# Designing a minibinder against a VRR-NUC domain

The target is a bacterial VRR-NUC domain-containing protein.

Target sequence: MTEQKIQKRILRFLKDIGAYPAKIVTGNRAGIPDILACVNGRFVAIEVKVPGKEATKLQDLHLQRIKEAGGVAFVAHGADEVREALMKAGLI

Starting binder: QQEEEDEEAKEILKVLELSIDSVVSSEEAVKAWLATMEFVIQLAGDPEIIREAIDLLRKLKAKLKKKGASTEIIKKVDAVIDIGKEKLKKVKQ

Computed backbone of the complex, before any changes:
Amino acid sequence: MTEQKIQKRILRFLKDIGAYPAKIVTGNRAGIPDILACVNGRFVAIEVKVPGKEATKLQDLHLQRIKEAGGVAFVAHGADEVREALMKAGLI
Amino acid sequence: QQEEEDEEAKEILKVLELSIDSVVSSEEAVKAWLATMEFVIQLAGDPEIIREAIDLLRKLKAKLKKKGASTEIIKKVDAVIDIGKEKLKKVKQ
Repeated sequence: MTEQKIQKRILRFLKDIGAYPAKIVTGNRAGIPDILACVNGRFVAIEVKVPGKEATKLQDLHLQRIKEAGGVAFVAHGADEVREALMKAGLI
Repeated sequence: QQEEEDEEAKEILKVLELSIDSVVSSEEAVKAWLATMEFVIQLAGDPEIIREAIDLLRKLKAKLKKKGASTEIIKKVDAVIDIGKEKLKKVKQ
């Protein structure tokens, strides 16, 4: 399954639970997360990778900066991981 | 390309607008929100999007002042407003 298809499924899941997602498409932004969303009023950042691939060091740095600033930020390989992360953060 | 970037900036702006009331409770959340707003301003080429970003920043500033936020965080909001104003000059020629 392509990263683009995984992103589409995550966007669909976010919309289904009442979140407001935005897909980040520009290819020249180093390390910016693939999806930003408002979930239950909370700012959330998601980096999408196909199974078996990891975030780059720059992507990890940006996610860590968002976490350190009090946001919810994580890497996901599918909608199930997004659901689990949001449940763990208490947002759903 | 620029049209797609403007659509992306609009979508992110909506995320920022919808989360504004929850972020004003934490200066750490405000910092993350501001970093994302800087990205919106950098991405946008349409002056209307940049004006909307500046307007939302002013709304954030007003909400932070009502909550008695530190002068340090208010200065950070003002810095991003200035970035938006400078970008607005550039895109209007």

The structures and binding outcomes here are all computed predictions, with no measurements behind them.

## Binder helices 1 and 2

The first variant changes L to E at position 18 and F to L at position 39, and the predicted effect on binding is negative. Helix 1 trades a hydrophobic side chain for a charge, and helix 2 loses an aromatic ring. Neither design can be placed reliably on the target, so contacts offer no explanation. The starting design remains the incumbent.

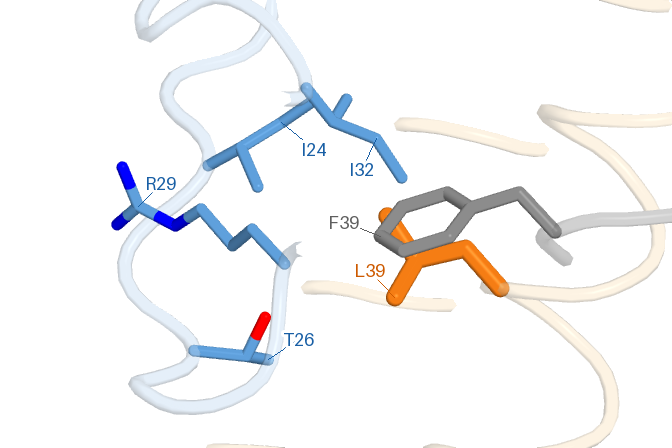
F to L at position 39, with the old side chain in gray, the new one in orange, and target I24, T26, R29 and I32 in blue. Here and below, any dashes link polar atoms that lie close in one sampled model; the description keeps to bonds found in a majority of the models.

Set I to R at position 12 and E to V at position 28 against the incumbent, and the predicted advantage goes to the incumbent. Putting a charge in place of helix 1's isoleucine may spoil a hydrophobic surface, but without a dependable pose that is a guess.

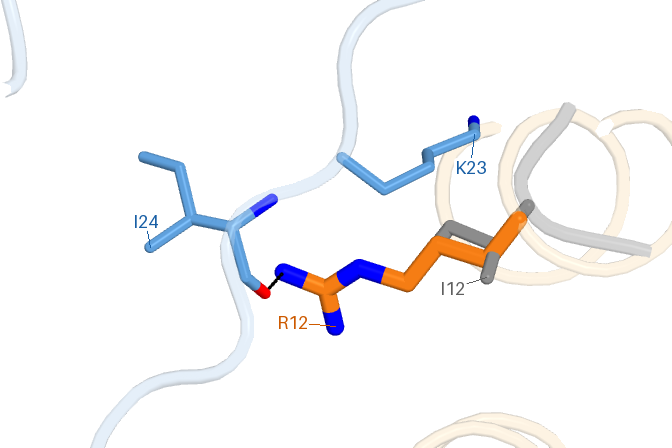
I to R at position 12 near target K23 and I24, with the old binder overlaid on the new pose.

When K to F at position 14 and L to D at position 43 are introduced, the modelled complex is weaker. Aspartate generally suits a helix less well than leucine does, though the binder's placement is still too uncertain to identify a cause.

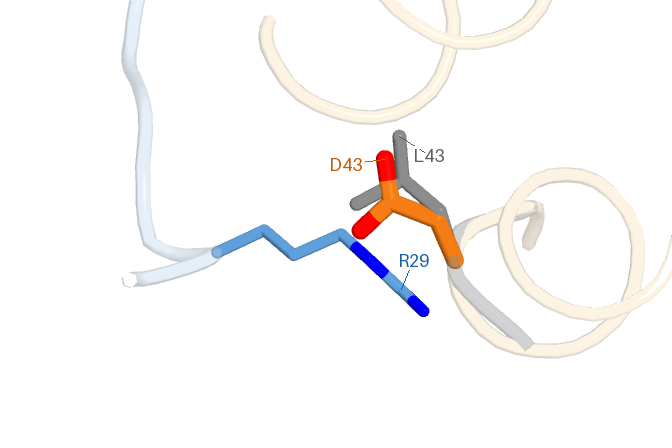
L to D at position 43 near target R29, with the old binder overlaid on the new pose.

Changing V to L at position 15 and L to Y at position 18 has a negative effect on predicted binding. Both changes add bulk, about one turn apart on helix 1. Crowding is possible, but there are no trustworthy contacts to show it.

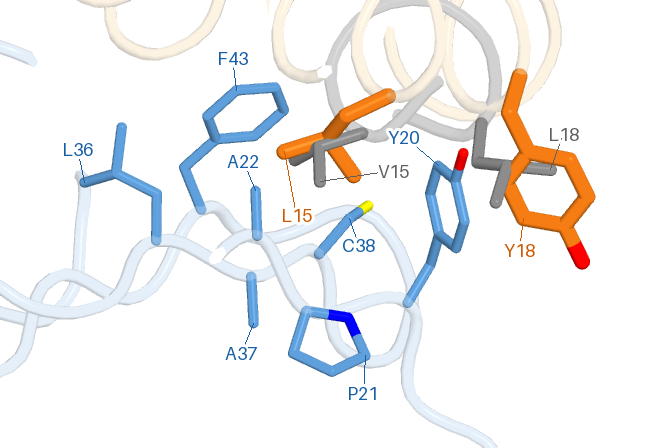
V to L at position 15 and L to Y at position 18, near target Y20, L36, A37, C38 and F43.

## Around target Y20, C38 and G41

Compare E to N at position 11 plus S to N at position 26 with the incumbent, and the predicted advantage goes to the variant. The binder now takes a definite pose. Its N11, on helix 1, grazes target Y20 and A22, while its loop residue N26 makes no lasting contact. A neutral amide may suit that strand surface better than a charge, but such light contact explains little, and neither change is tested alone. Both carry forward.

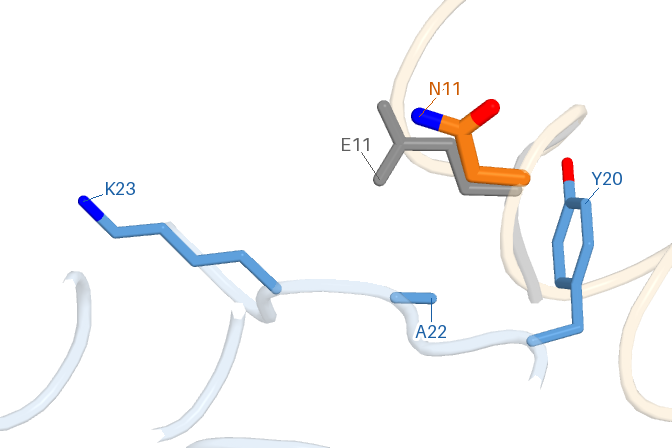
E to N at position 11, beside target Y20, A22 and K23.

With S to L at position 22 and F to L at position 39, the complex is predicted to be weaker. In the incumbent, binder S22 hydrogen-bonds to the backbone of target G41, and binder F39 rests against target I24 and I32. The variant has no clear pose. Leucine offers neither the serine's hydroxyl nor the flat ring, and either loss could matter.

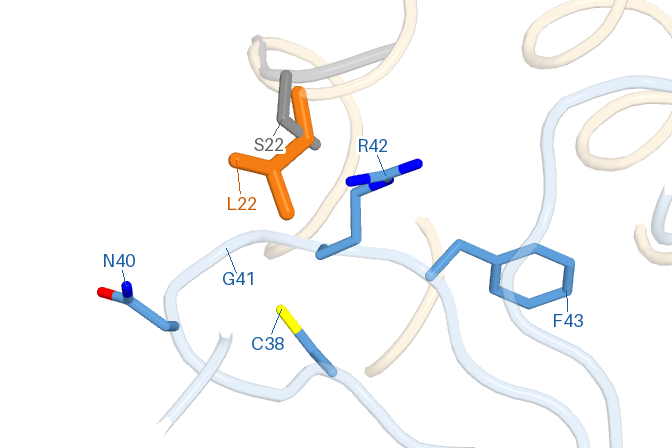
S to L at position 22 near target C38, G41, R42 and F43, with the variant overlaid on the earlier pose.

The computed effect of K to R at position 10 is neutral. Neither side chain keeps contact with the target, which probably makes this swap of positive charges easy to tolerate. Elsewhere, binder N11 gains a hydrogen bond to target Y20 and binder F39 reaches target T26 and G27, with no evident benefit. The incumbent keeps K10.

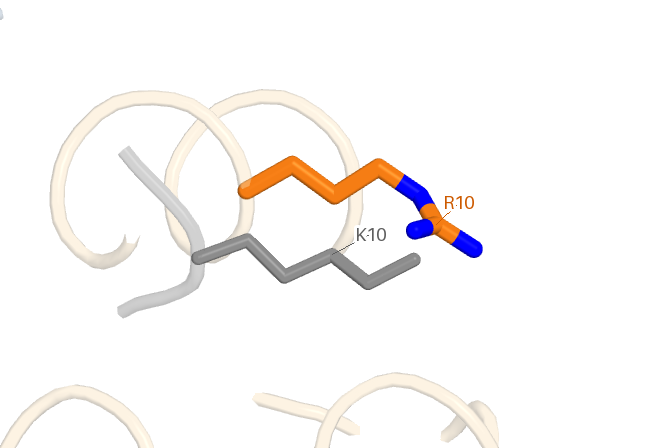
K to R at position 10, with no target residue close enough to draw.

Against V to R at position 15 and L to W at position 18, the incumbent holds a large predicted advantage. Binder V15 nestles among target Y20, A37, C38 and F43, and binder L18 lies against Y20 and C38. The variant loses that well-defined pose. Burying a charge in this hydrophobic patch is probably costly, and tryptophan may be too big to fit.

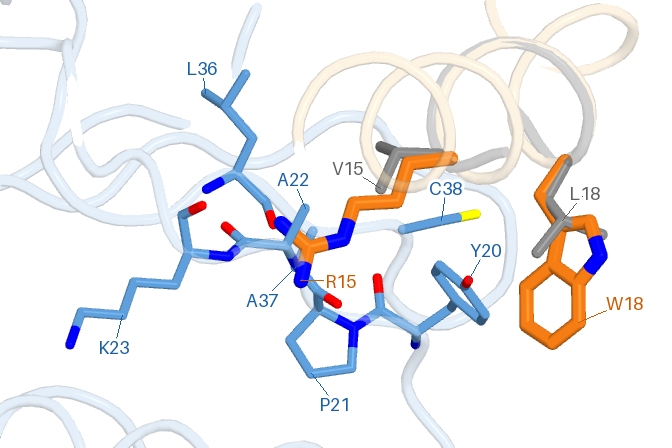
V to R at position 15 and L to W at position 18, overlaid on the earlier pose near target Y20, A37 and C38.

When L to M at position 18 is introduced alone, the modelled complex is weaker. Leucine's contact with target Y20 and C38 gives way to an uncertain pose. Methionine is also hydrophobic, so leucine's branched, less flexible shape seems to matter. That fits the losses with E, Y and W here, although each had a companion change.

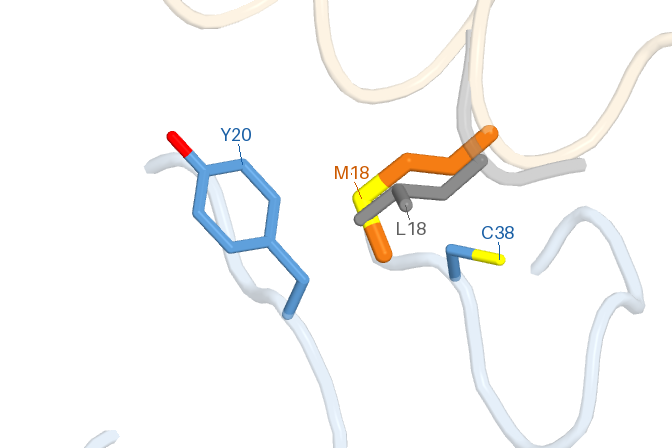
L to M at position 18, beside target Y20 and C38.

The predicted effect of I to Y at position 12 and L to V at position 16 is strongly negative. Binder I12 touches target I24 and binder L16 touches target F43, whereas the variant cannot be placed with confidence. Tyrosine may crowd the first site, while valine, shorter and less comfortable in a helix, may underfill the second.

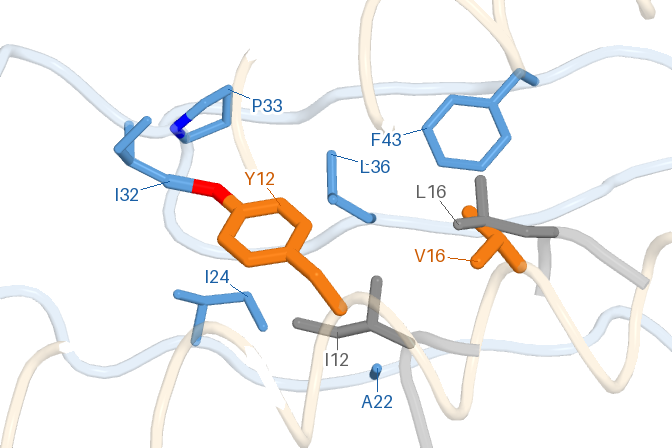
I to Y at position 12 and L to V at position 16, near target I24, I32, L36 and F43.

## Along binder helix 2

For A to M at position 29 versus the incumbent, the prediction favors the variant by a wide margin. Binder A29 makes a backbone-to-backbone hydrogen bond with target A69, while M29 instead lies against target F43, I66 and G71. The longer side chain plausibly fills a hydrophobic space that alanine cannot reach. Binder N11 also gains a hydrogen bond to target Y20, and binder S19 meets target C38. M29 joins the incumbent.

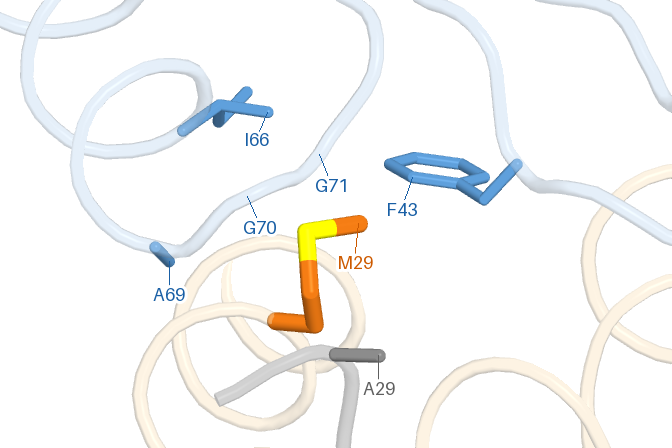
A to M at position 29, among target F43, I66, A69 and G71.

When F to H at position 39 and L to I at position 43 go in, the predicted complex is tighter. Binder F39 covers target I24, T26, G27 and I32. H39 keeps the contacts with I24 and I32 and hydrogen-bonds to the T26 backbone. Binder position 43 touches T26 before and after. A ring with polar atoms may suit this loop's exposed backbone, though the isoleucine could contribute too. Both changes stay.

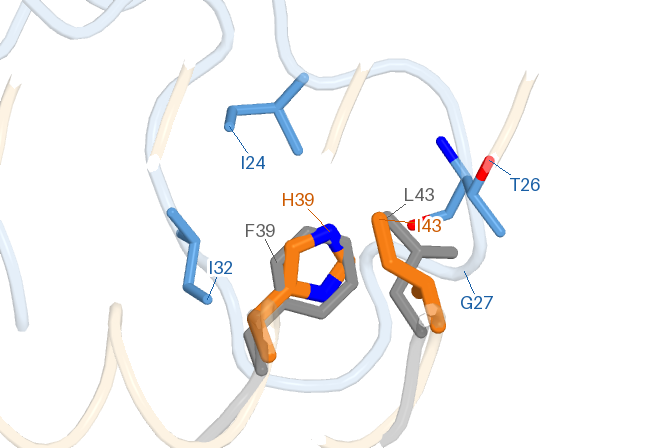
F to H at position 39 and L to I at position 43, near target I24, T26, G27 and I32.

The effect of E to R at position 28 and I to Y at position 43 on computed binding is negative. These positions still touch target A69 and T26, respectively, and binder H39 gains a hydrogen bond to T26. However, binder E8 and S19 lose their packing against target V25 and C38, and binder S22 loses a hydrogen bond to the target F43 backbone. Repulsion from nearby target R65, or the tyrosine's bulk, may shift the binder.

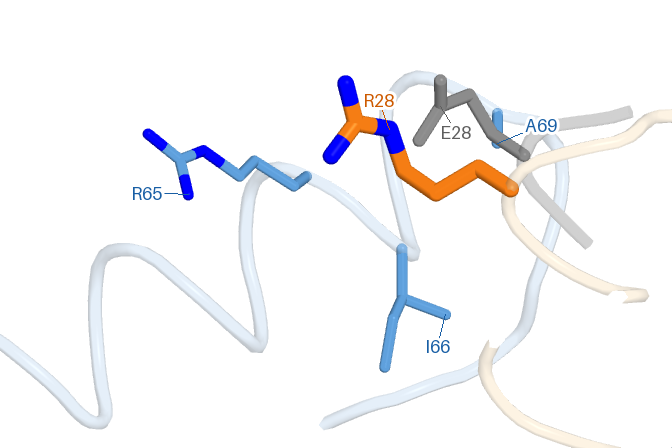
E to R at position 28, near target R65, I66 and A69.

Weighed against the incumbent, A to I at position 32 with A to E at position 35 has a large predicted advantage. Binder A32 touches only target I66, while isoleucine also reaches target F43 and R65. Binder A35 just brushes target I32, while glutamate forms a salt bridge with R65. Fuller packing and charge pairing could both help. The pair is adopted, even though binder V15, S19 and S22 lose packing against target F43, C38 and R42, respectively.

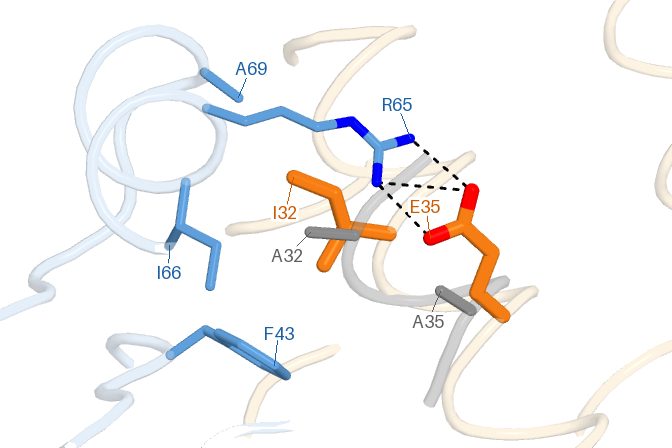
A to I at position 32 and A to E at position 35, facing target F43, R65, I66 and A69.

## Around target F43, R65 and the T26 loop

With S to T at position 19 and V to T at position 80, modelled binding is about the same. Binder S19 touches target F43, and threonine, with its extra methyl group, also meets target C38. Position 80, on binder helix 4, has no sustained target contact either way. The added contact brings no clear gain, and the incumbent stands.

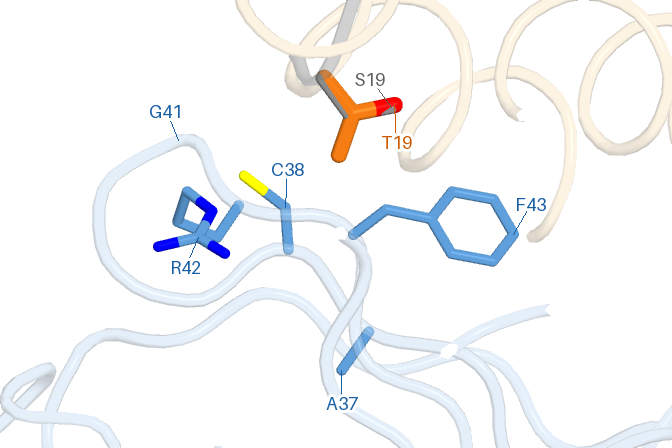
S to T at position 19, near target C38, G41 and F43.

The predicted effect of E to R at position 5 and E to M at position 28 is neutral. Binder R5 settles against target T26, which E5 only skims. Binder M28 still touches target A69 but gives up E28's salt bridge to target R65. The gain and loss may cancel, or neither may matter much. Neither change is kept.

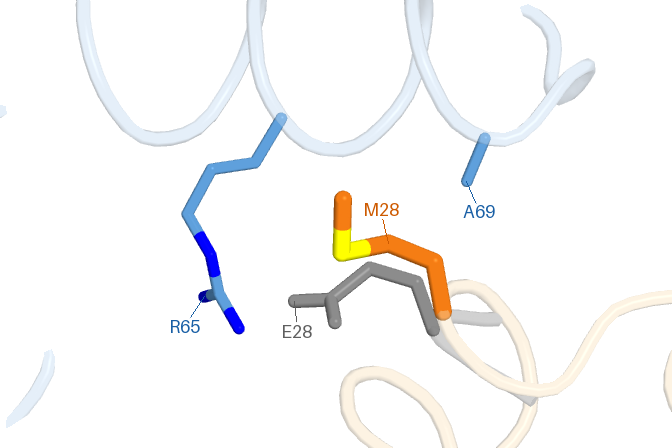
E to M at position 28, beside target R65 and A69.

Between E to V at position 8 and the incumbent, the predicted advantage lies with the incumbent. Binder E8 lies along target I24 and V25, hydrogen-bonding to the backbone of V25 and T26 and to the T26 side chain. V8 keeps only the V25 packing, and binder H39 also loses its packing against T26. The likely cause is that valine's side chain cannot accept the loop's hydrogen bonds.

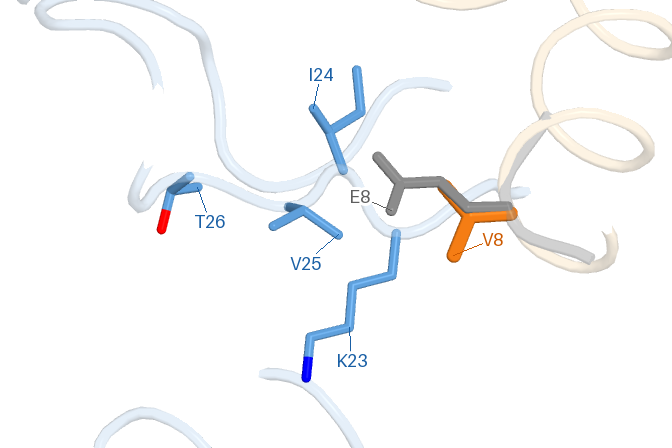
E to V at position 8, beside target K23, I24, V25 and T26.

## The whole interface

The best design carries N11, N26, M29, I32, E35, H39 and I43. It has a confidently modelled interface and is predicted to bind far better than the start.

Final binder: QQEEEDEEAKNILKVLELSIDSVVSNEEMVKIWLETMEHVIQIAGDPEIIREAIDLLRKLKAKLKKKGASTEIIKKVDAVIDIGKEKLKKVKQ

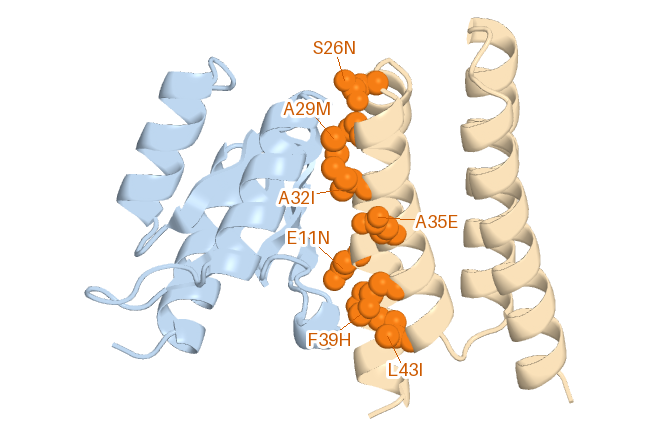
The final complex, with the target in pale blue, the binder in pale orange, and side chains that differ from the start as orange spheres.

The predictions favor a closely fitted hydrophobic center. On binder helix 1, that means branched side chains: I12 against target I24, and V15 and L18 on the strands around target Y20 and C38. On helix 2, it means more reach than alanine offers, with methionine at position 29 and isoleucine at position 32 meeting target F43 and the neighboring helix. Of the adopted changes, only M29 shows its benefit in isolation.

Around that center, the predictions favor polar side chains with specific partners. Binder E8 and H39 hydrogen-bond to the target's T26 loop, binder N11 to target Y20, and binder S22 to the backbone of target G41. Binder E35 and E28 pair with target R65, although E28's salt bridge may be dispensable.

They disfavor replacing binder L18, even with methionine, and trading E8's hydrogen bonds for valine. On the less direct evidence of paired changes, they also suggest avoiding charge or extra bulk at binder positions 12 and 15, leucine at positions 22 and 39, and a positive charge at position 28 beside target R65.